Designing a small helical binder for a TlpA family reductase

A surface made largely of loops poses a mixed chemical problem. It exposes nonpolar side chains, charges and backbone groups side by side, and a binder must cover them while compensating for the water it displaces. Here that surface belonged to a TlpA family protein disulfide reductase from an uncultured Paraglaciecola species. All structures and binding effects were computed, and none was measured.

Target sequence: MGFKRLPIIFLFYCLVGHTAEISLQNFSLPDIRNNQQVTLSDYQGKVVYLDFWASWCSSCAKALPLYKNWARTFGDDFAVVSVNVDEVKAEGILMAQQLQLDFPIAYDKDLSVAKMYQASVLPVSFIINRRGQIVYRHLGFKDTDAEKLERLVRQLLAN

Starting binder sequence: SEEFVERVERVFEEFVEEFGLEEMSEEGREQLREWLHENVTESDSDDEMFDKLFRRLLYLQRNQ

Modelled complex:
């Protein structure tokens, strides 16, 4: 008899894991500029670059224009979604204006989403596949990172 | 109290594990530990202590 019984706990966790994974990773926050809700689960079916940033973060300032370029060039199946963690909302708005950012900027006023994603050192980014699974976590930003990240995004877009 | 100090130590160790602070120097981790003991009271929940530590990490990055 080669049929293995999966433990009841394992089967239960698999079903709860799918539901809990979506619940634990999903968020809905107002956009810092226009107060429209930015809801991560609305991007299901797309490859998502999720980035956490603050206006005082110089590495973030260098990386954000690159993400804007990706949003323009990778096509309709790719999205940039960002989460701003500035204590003073106006500082995040000012930086978004200075960099002419045009992708969504969820404002995480109480840091609940940043804590959920363990974004305690900035920048931190996540690449999410079309099925809503995090497949890559990127800490910090160096100029040499762009090629690697772009290659992974293109690979995910191709399936 | 001794029980409170032990609770603060447990919360600190759980935070270090969860947030993977291995890149922080031993001196930096000790300074953060001491800061937590100085900035919490018995009325703080474990989650409130976590929140204080999380905000402290962002503060330290802002001011480095």
């Amino acid at each position: 008899m080669g049929f293995k019984r999966l433990p009841i706990i394992f089967l239960f966790y698999c079903l709860v894991g799918h539901t809990a994974e979506i619940s634990l990773q999903n968020f809905s926050l107002p956009d810092i500029r226009n107060n429209q809700q930015v809801t991560l689960s609305d991007y299901q079916g797309k490859v998502v670059y999720l980035d956490f940033w603050a206006s005082w973060c110089s590495s973030c300032a260098k990386a954000l224009p690159l993400y804007k370029n990706w949003a323009r060039t990778f096509g309709d199946d790719f999205a940039v979604v960002s989460v701003n963690v500035d204590e003073v909302k106006a500082e995040g708005i000012l930086m978004a204006q200075q960099l002419q950012l045009d992708f969504p900027i969820a404002y995480d006023k109480d840091l609940s989403v940043a804590k959920m994603y363990q974004a305690s050192v900035l920048p931190v980014s996540f690449i999410i596949n079309r099925r809503g699974q995090i497949v890559y976590r990127h800490l910090g930003f160096k100029d040499t990172d762009a090629e690697k990240l772009e290659r992974l995004v293109r690979q995910l877009l191709a399936n | 109290s001794e029980e409170f100090v032990e609770r603060v130590e447990r919360v600190f160790e759980e935070f270090v594990e969860e947030f993977g602070l291995e890149e922080m120097s031993e001196e930096g981790r000790e300074q953060l530990r001491e800061w937590l003991h100085e900035n919490v009271t018995e009325s703080d929940s474990d989650d409130e202590m976590f929140d204080k530590l999380f905000r402290r990490l962002l503060y330290l990055q802002r001011n480095q």

The 64-residue binder met the target mainly through its third helix. Binder F54 lay against target L111, A114, K115, A119 and S120, while binder L58, Q61 and R62 gathered around target W56. From the first helix, E18 and F19 reached target Q118. Each round made substitutions in the working design, the best binder up to that point.

Round 1. With R55->E and R62->F in place, the target was predicted to be engaged far worse than by the starting design. R55 had hydrogen-bonded to the backbone of target D110 and touched L111, and R62 had rested on target W56 and formed a salt bridge with E91. The variant had no reliable placement. Losing both positive side chains may have mattered, but their effects could not be separated, and the pair was discarded.

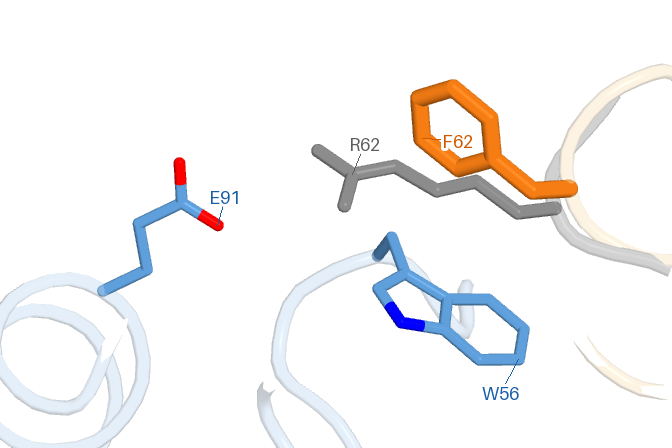
An overlay shows R62->F near target W56 and E91, with the old side chain gray, the new one orange and target residues blue. Here and below, any dashes link polar atoms that lie close in one sampled model; the text goes by what most predictions agree on, which may be fewer bonds.

Round 2. Introducing F50->E, F54->L and L58->Y greatly decreased the predicted affinity. The binder shifted: L54 left the target patch around L111 for W56, and Y58 hydrogen-bonded to the backbone of target V85 and E87. Position 50 stayed out of steady contact, while E18 and R55 lost their hydrogen bonds to the target. The combination apparently favored a poorer placement and was dropped.

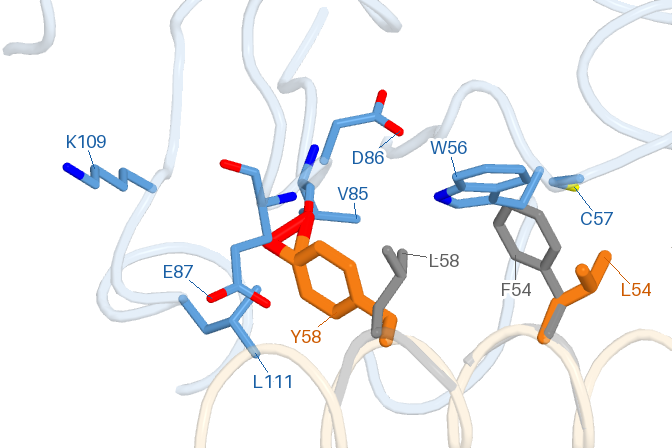
An overlay shows L58->Y and F54->L among target residues including W56, V85, E87 and L111.

Round 3. The R62->K variant was predicted to bind the target about the same. Lysine still lay against target W56 but lacked the salt bridge to E91, suggesting that this charge pair contributed little. R62 stayed for now.

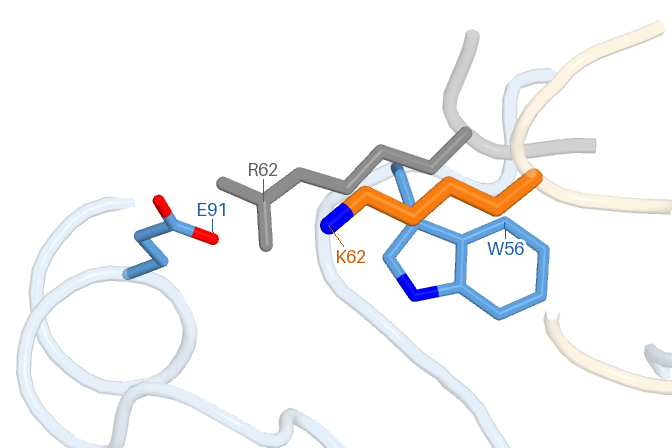
R62->K is shown with target W56 and E91.

Round 4. Against the working design, F4->L was predicted to leave binding essentially unchanged. Neither side chain at this first-helix position touched the target steadily, and the substitution was not kept.

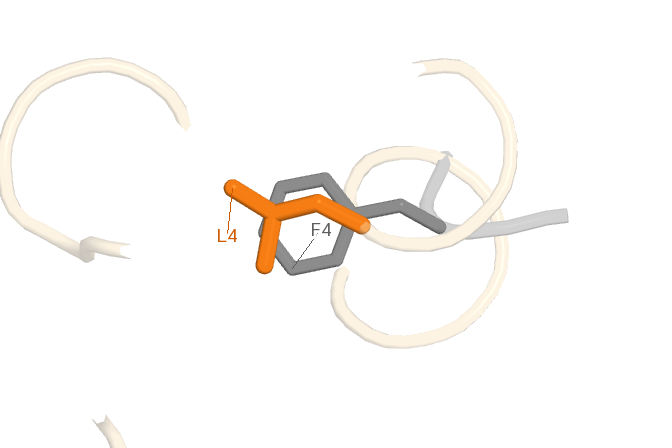
F4->L is shown, with no target residue close enough to draw.

Round 5. With L57->N, the binder was expected to bind much less tightly. Leucine had packed against target S120, whereas asparagine hydrogen-bonded to its backbone. The binder moved, and E18 lost its hydrogen bond to target Q118. The new polar contact probably could not replace leucine's nonpolar bulk, so L57 remained.

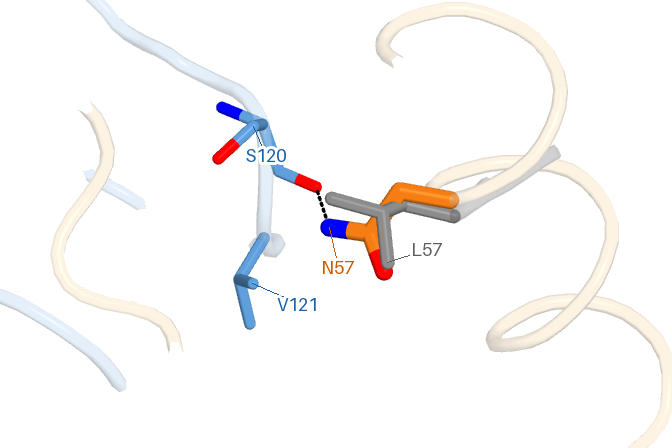
L57->N is shown beside target S120 and V121.

Round 6. As for F50->E, L58->Y and R62->K, the binder ended up with better predicted binding. E50 formed a salt bridge with target K115, where phenylalanine had made no steady contact. Y58 kept leucine's contacts with target W56, S120 and L122, added V85, L111 and A119, and hydrogen-bonded to the A119 backbone. K62 stayed on target W56, and R55 moved its hydrogen bond to the target K109 backbone. Charge pairing and the ring's wider reach could both have helped. All three substitutions entered the working design, although two had been in the poorer combination of round 2.

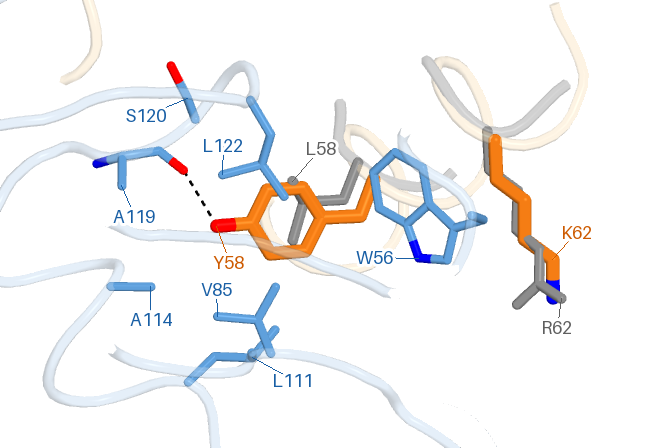
L58->Y and R62->K are shown with target residues including W56, V85, L111, A119 and L122.

Round 7. With V5->D and D51->T in place, the target was predicted to be engaged better than by the working design. Position 5 made no steady target contact in either form. T51 replaced aspartate's salt bridge to target K115 with a hydrogen bond, and binder D47 gained a salt bridge to that lysine. This rearrangement was a plausible source of the gain, though neither substitution was tested alone. Both were carried forward.

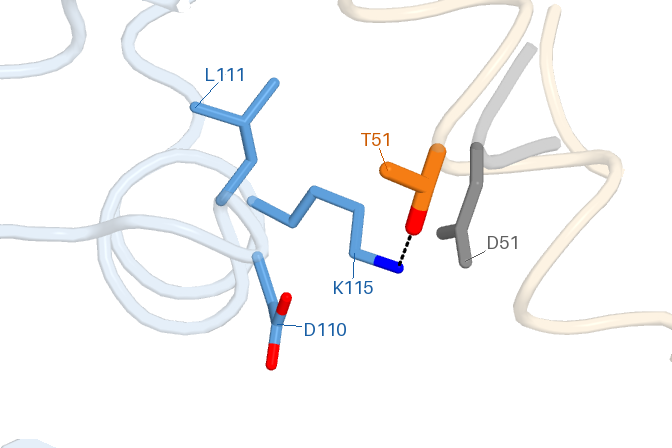
D51->T is shown near target D110, L111 and K115.

Round 8. Introducing F54->Y, R55->F and Q61->M sharply decreased the predicted affinity, and no dependable complex emerged. The set put a hydroxyl on the ring that had packed against target L111 and A114. It also removed the side chains of R55 and Q61, residues that had hydrogen-bonded to the target backbone at K109 and L122. Any of these changes could have been costly, and none was kept.

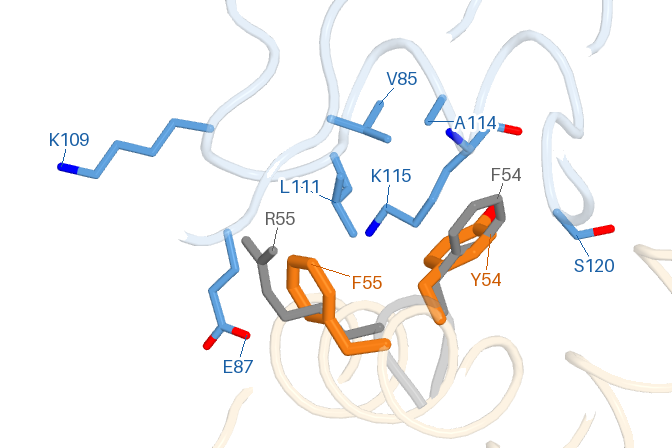
An overlay shows F54->Y and R55->F near target K109, L111, A114 and K115.

Round 9. The variant with F19->Q and Q61->R was predicted to bind far worse. Q19 still touched target Q118 but traded phenylalanine's packing on K115 for a hydrogen bond to its backbone. R61 touched target V121, giving up glutamine's contact with W56 and its hydrogen bond to L122. Binder E50 also lost its salt bridge. The new contacts seemed to be poor replacements, and the pair was rejected.

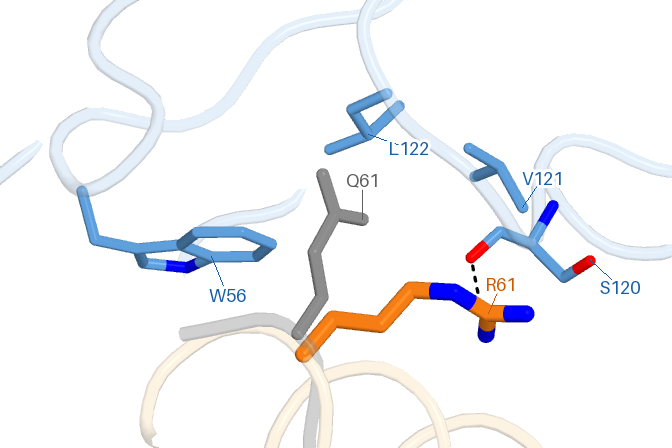
Q61->R is shown with target W56, S120, V121 and L122.

Round 10. Against the working design, R29->K was predicted to make little difference. This second-helix position kept its charge and had no steady target contact before or after. R29 was retained.

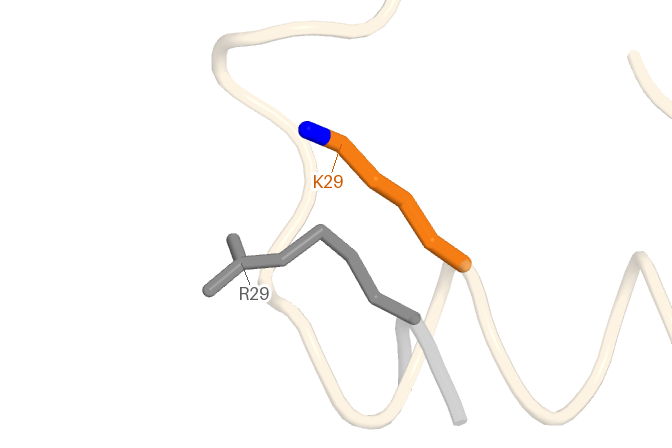
R29->K is shown, with no target residue within drawing range.

Round 11. With F54->R, Y58->L and K62->R, the binder was expected to bind far less tightly, and its position on the target became uncertain. The last two substitutions restored starting residues, removing the tyrosine that had bonded to target A119. The first put a positive charge where phenylalanine had packed against target L111 and K115. Burying that charge beside a lysine was a likely, though unproven, penalty. The set was dropped.

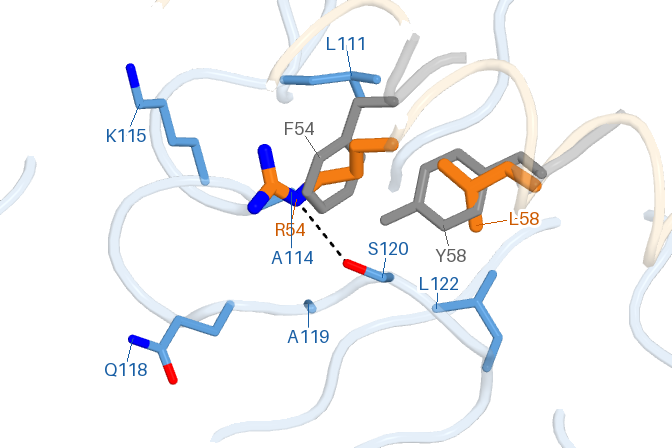
Y58->L and F54->R are shown among target residues including L111, A114, K115 and A119.

Round 12. As for E50->D, R55->Q and Y58->V, the binder ended up with much worse predicted binding and no trustworthy placement. Each side chain became shorter, which may have put former target partners out of reach: K115 for position 50, K109 for 55, and A119 and W56 for 58. The working design stood.

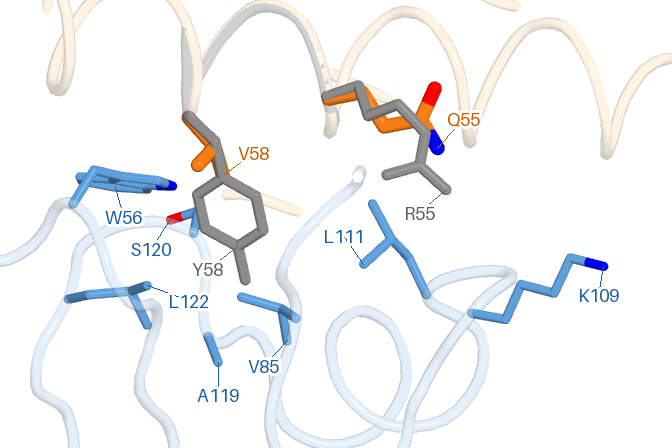
An overlay shows Y58->V and R55->Q near target W56, K109, L111 and A119.

Round 13. With F54->K and Q61->R in place, the target was predicted to be engaged far worse, again without a convincing complex. Positive charges replaced both the ring beside target L111 and K115 and the glutamine bonded to target L122. The result echoed rounds 9 and 11 without isolating either position, and neither substitution was kept.

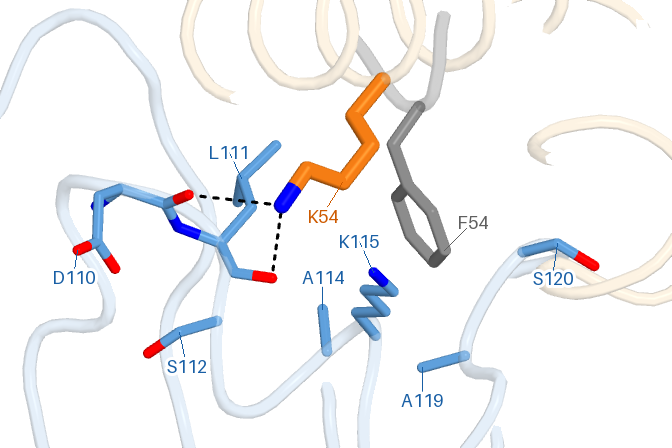
F54->K is shown with target residues including L111, A114 and K115.

Round 14. Introducing F54->L alone increased the predicted affinity. Leucine kept the contacts with target L111, A114 and K115 but released A119 and S120. Binder F19 and L57 now packed against S120, and D47 gained a backbone hydrogen bond with K115, while Y58 left S120 and E50 lost its salt bridge. A smaller nonpolar side chain may have let its neighbors settle better, and it was adopted. The substitutions of round 2 were now all present alongside D5, T51 and K62, so their predicted effect depended on the surrounding sequence.

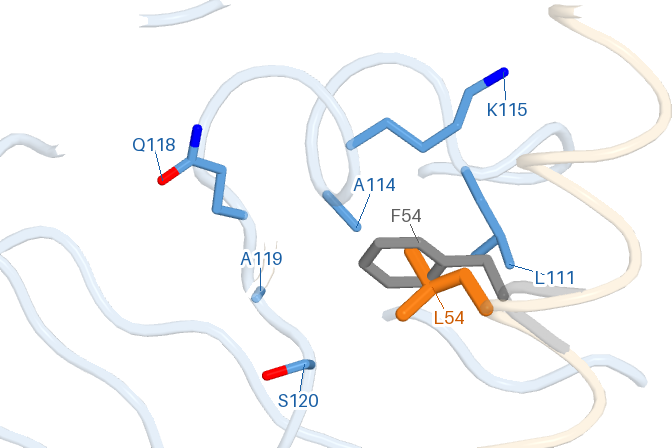
F54->L is shown beside target L111, A114, K115, A119 and S120.

Round 15. The Y58->M variant was predicted to bind worse. Methionine still touched target W56, V85 and L111, but lost the contact with L122 and the hydrogen bond to A119. This single substitution suggested that tyrosine's ring and hydroxyl offered more than a flexible nonpolar chain, so Y58 stayed.

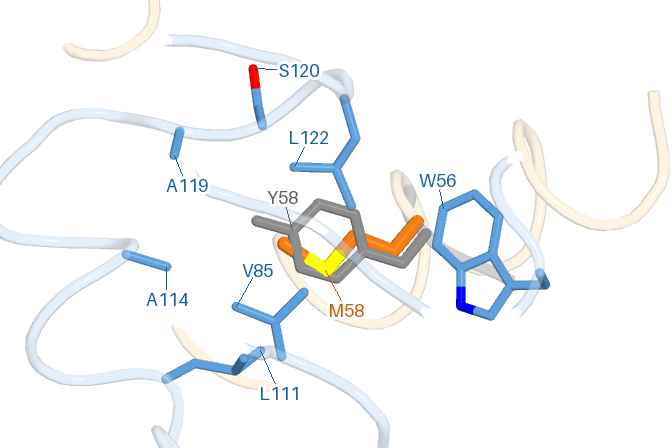
Y58->M is shown with target residues including W56, V85, L111, A119 and L122.

Round 16. Against the working design, T51->R was predicted to leave binding about as it was. Arginine gave up threonine's hydrogen bond to target K115, bonded to the D110 backbone and packed along L111, S112 and K115. Binder E50 regained its salt bridge, but E18 and D47 lost backbone hydrogen bonds. The gains and losses apparently balanced, and T51 was retained.

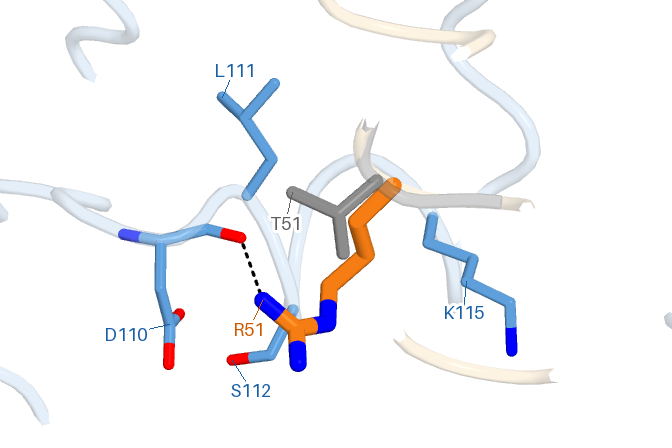
T51->R is shown near target D110, L111, S112 and K115.

The best design overall was that of round 14, carrying V5->D, F50->E, D51->T, F54->L, L58->Y and R62->K. Its interface was modelled with confidence, and it was predicted to bind far better than the starting design.

Final binder sequence: SEEFDERVERVFEEFVEEFGLEEMSEEGREQLREWLHENVTESDSDDEMETKLLRRLYYLQKNQ

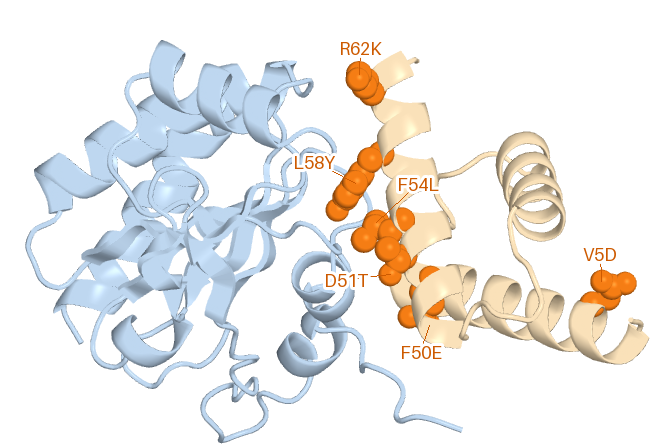
The whole final complex is shown with the target pale blue, the binder pale orange and the side chains that differ from the start as orange spheres.

The predictions favored an interface carried by the binder's third helix, with nonpolar packing flanked by hydrogen bonds. Single substitutions supported leucine at 54 against target L111, A114 and K115, leucine at 57 against S120, and tyrosine at 58 spanning W56, V85, L111 and L122 while bonding to A119. Binder D47 and T51 supplied acidic and polar partners for target K115, although 51 also tolerated arginine. Either lysine or arginine served at 62, against target W56.

The predictions also favored keeping binder F19 against target K115, Q118 and S120, and R55 and Q61 bonded to the target backbone, though these were only ever replaced in combinations. They argued against asparagine at 57, methionine at 58 and, less certainly, positive charge at 54 or 61. Conservative substitutions away from the interface, at 4 and 29, offered no predicted gain.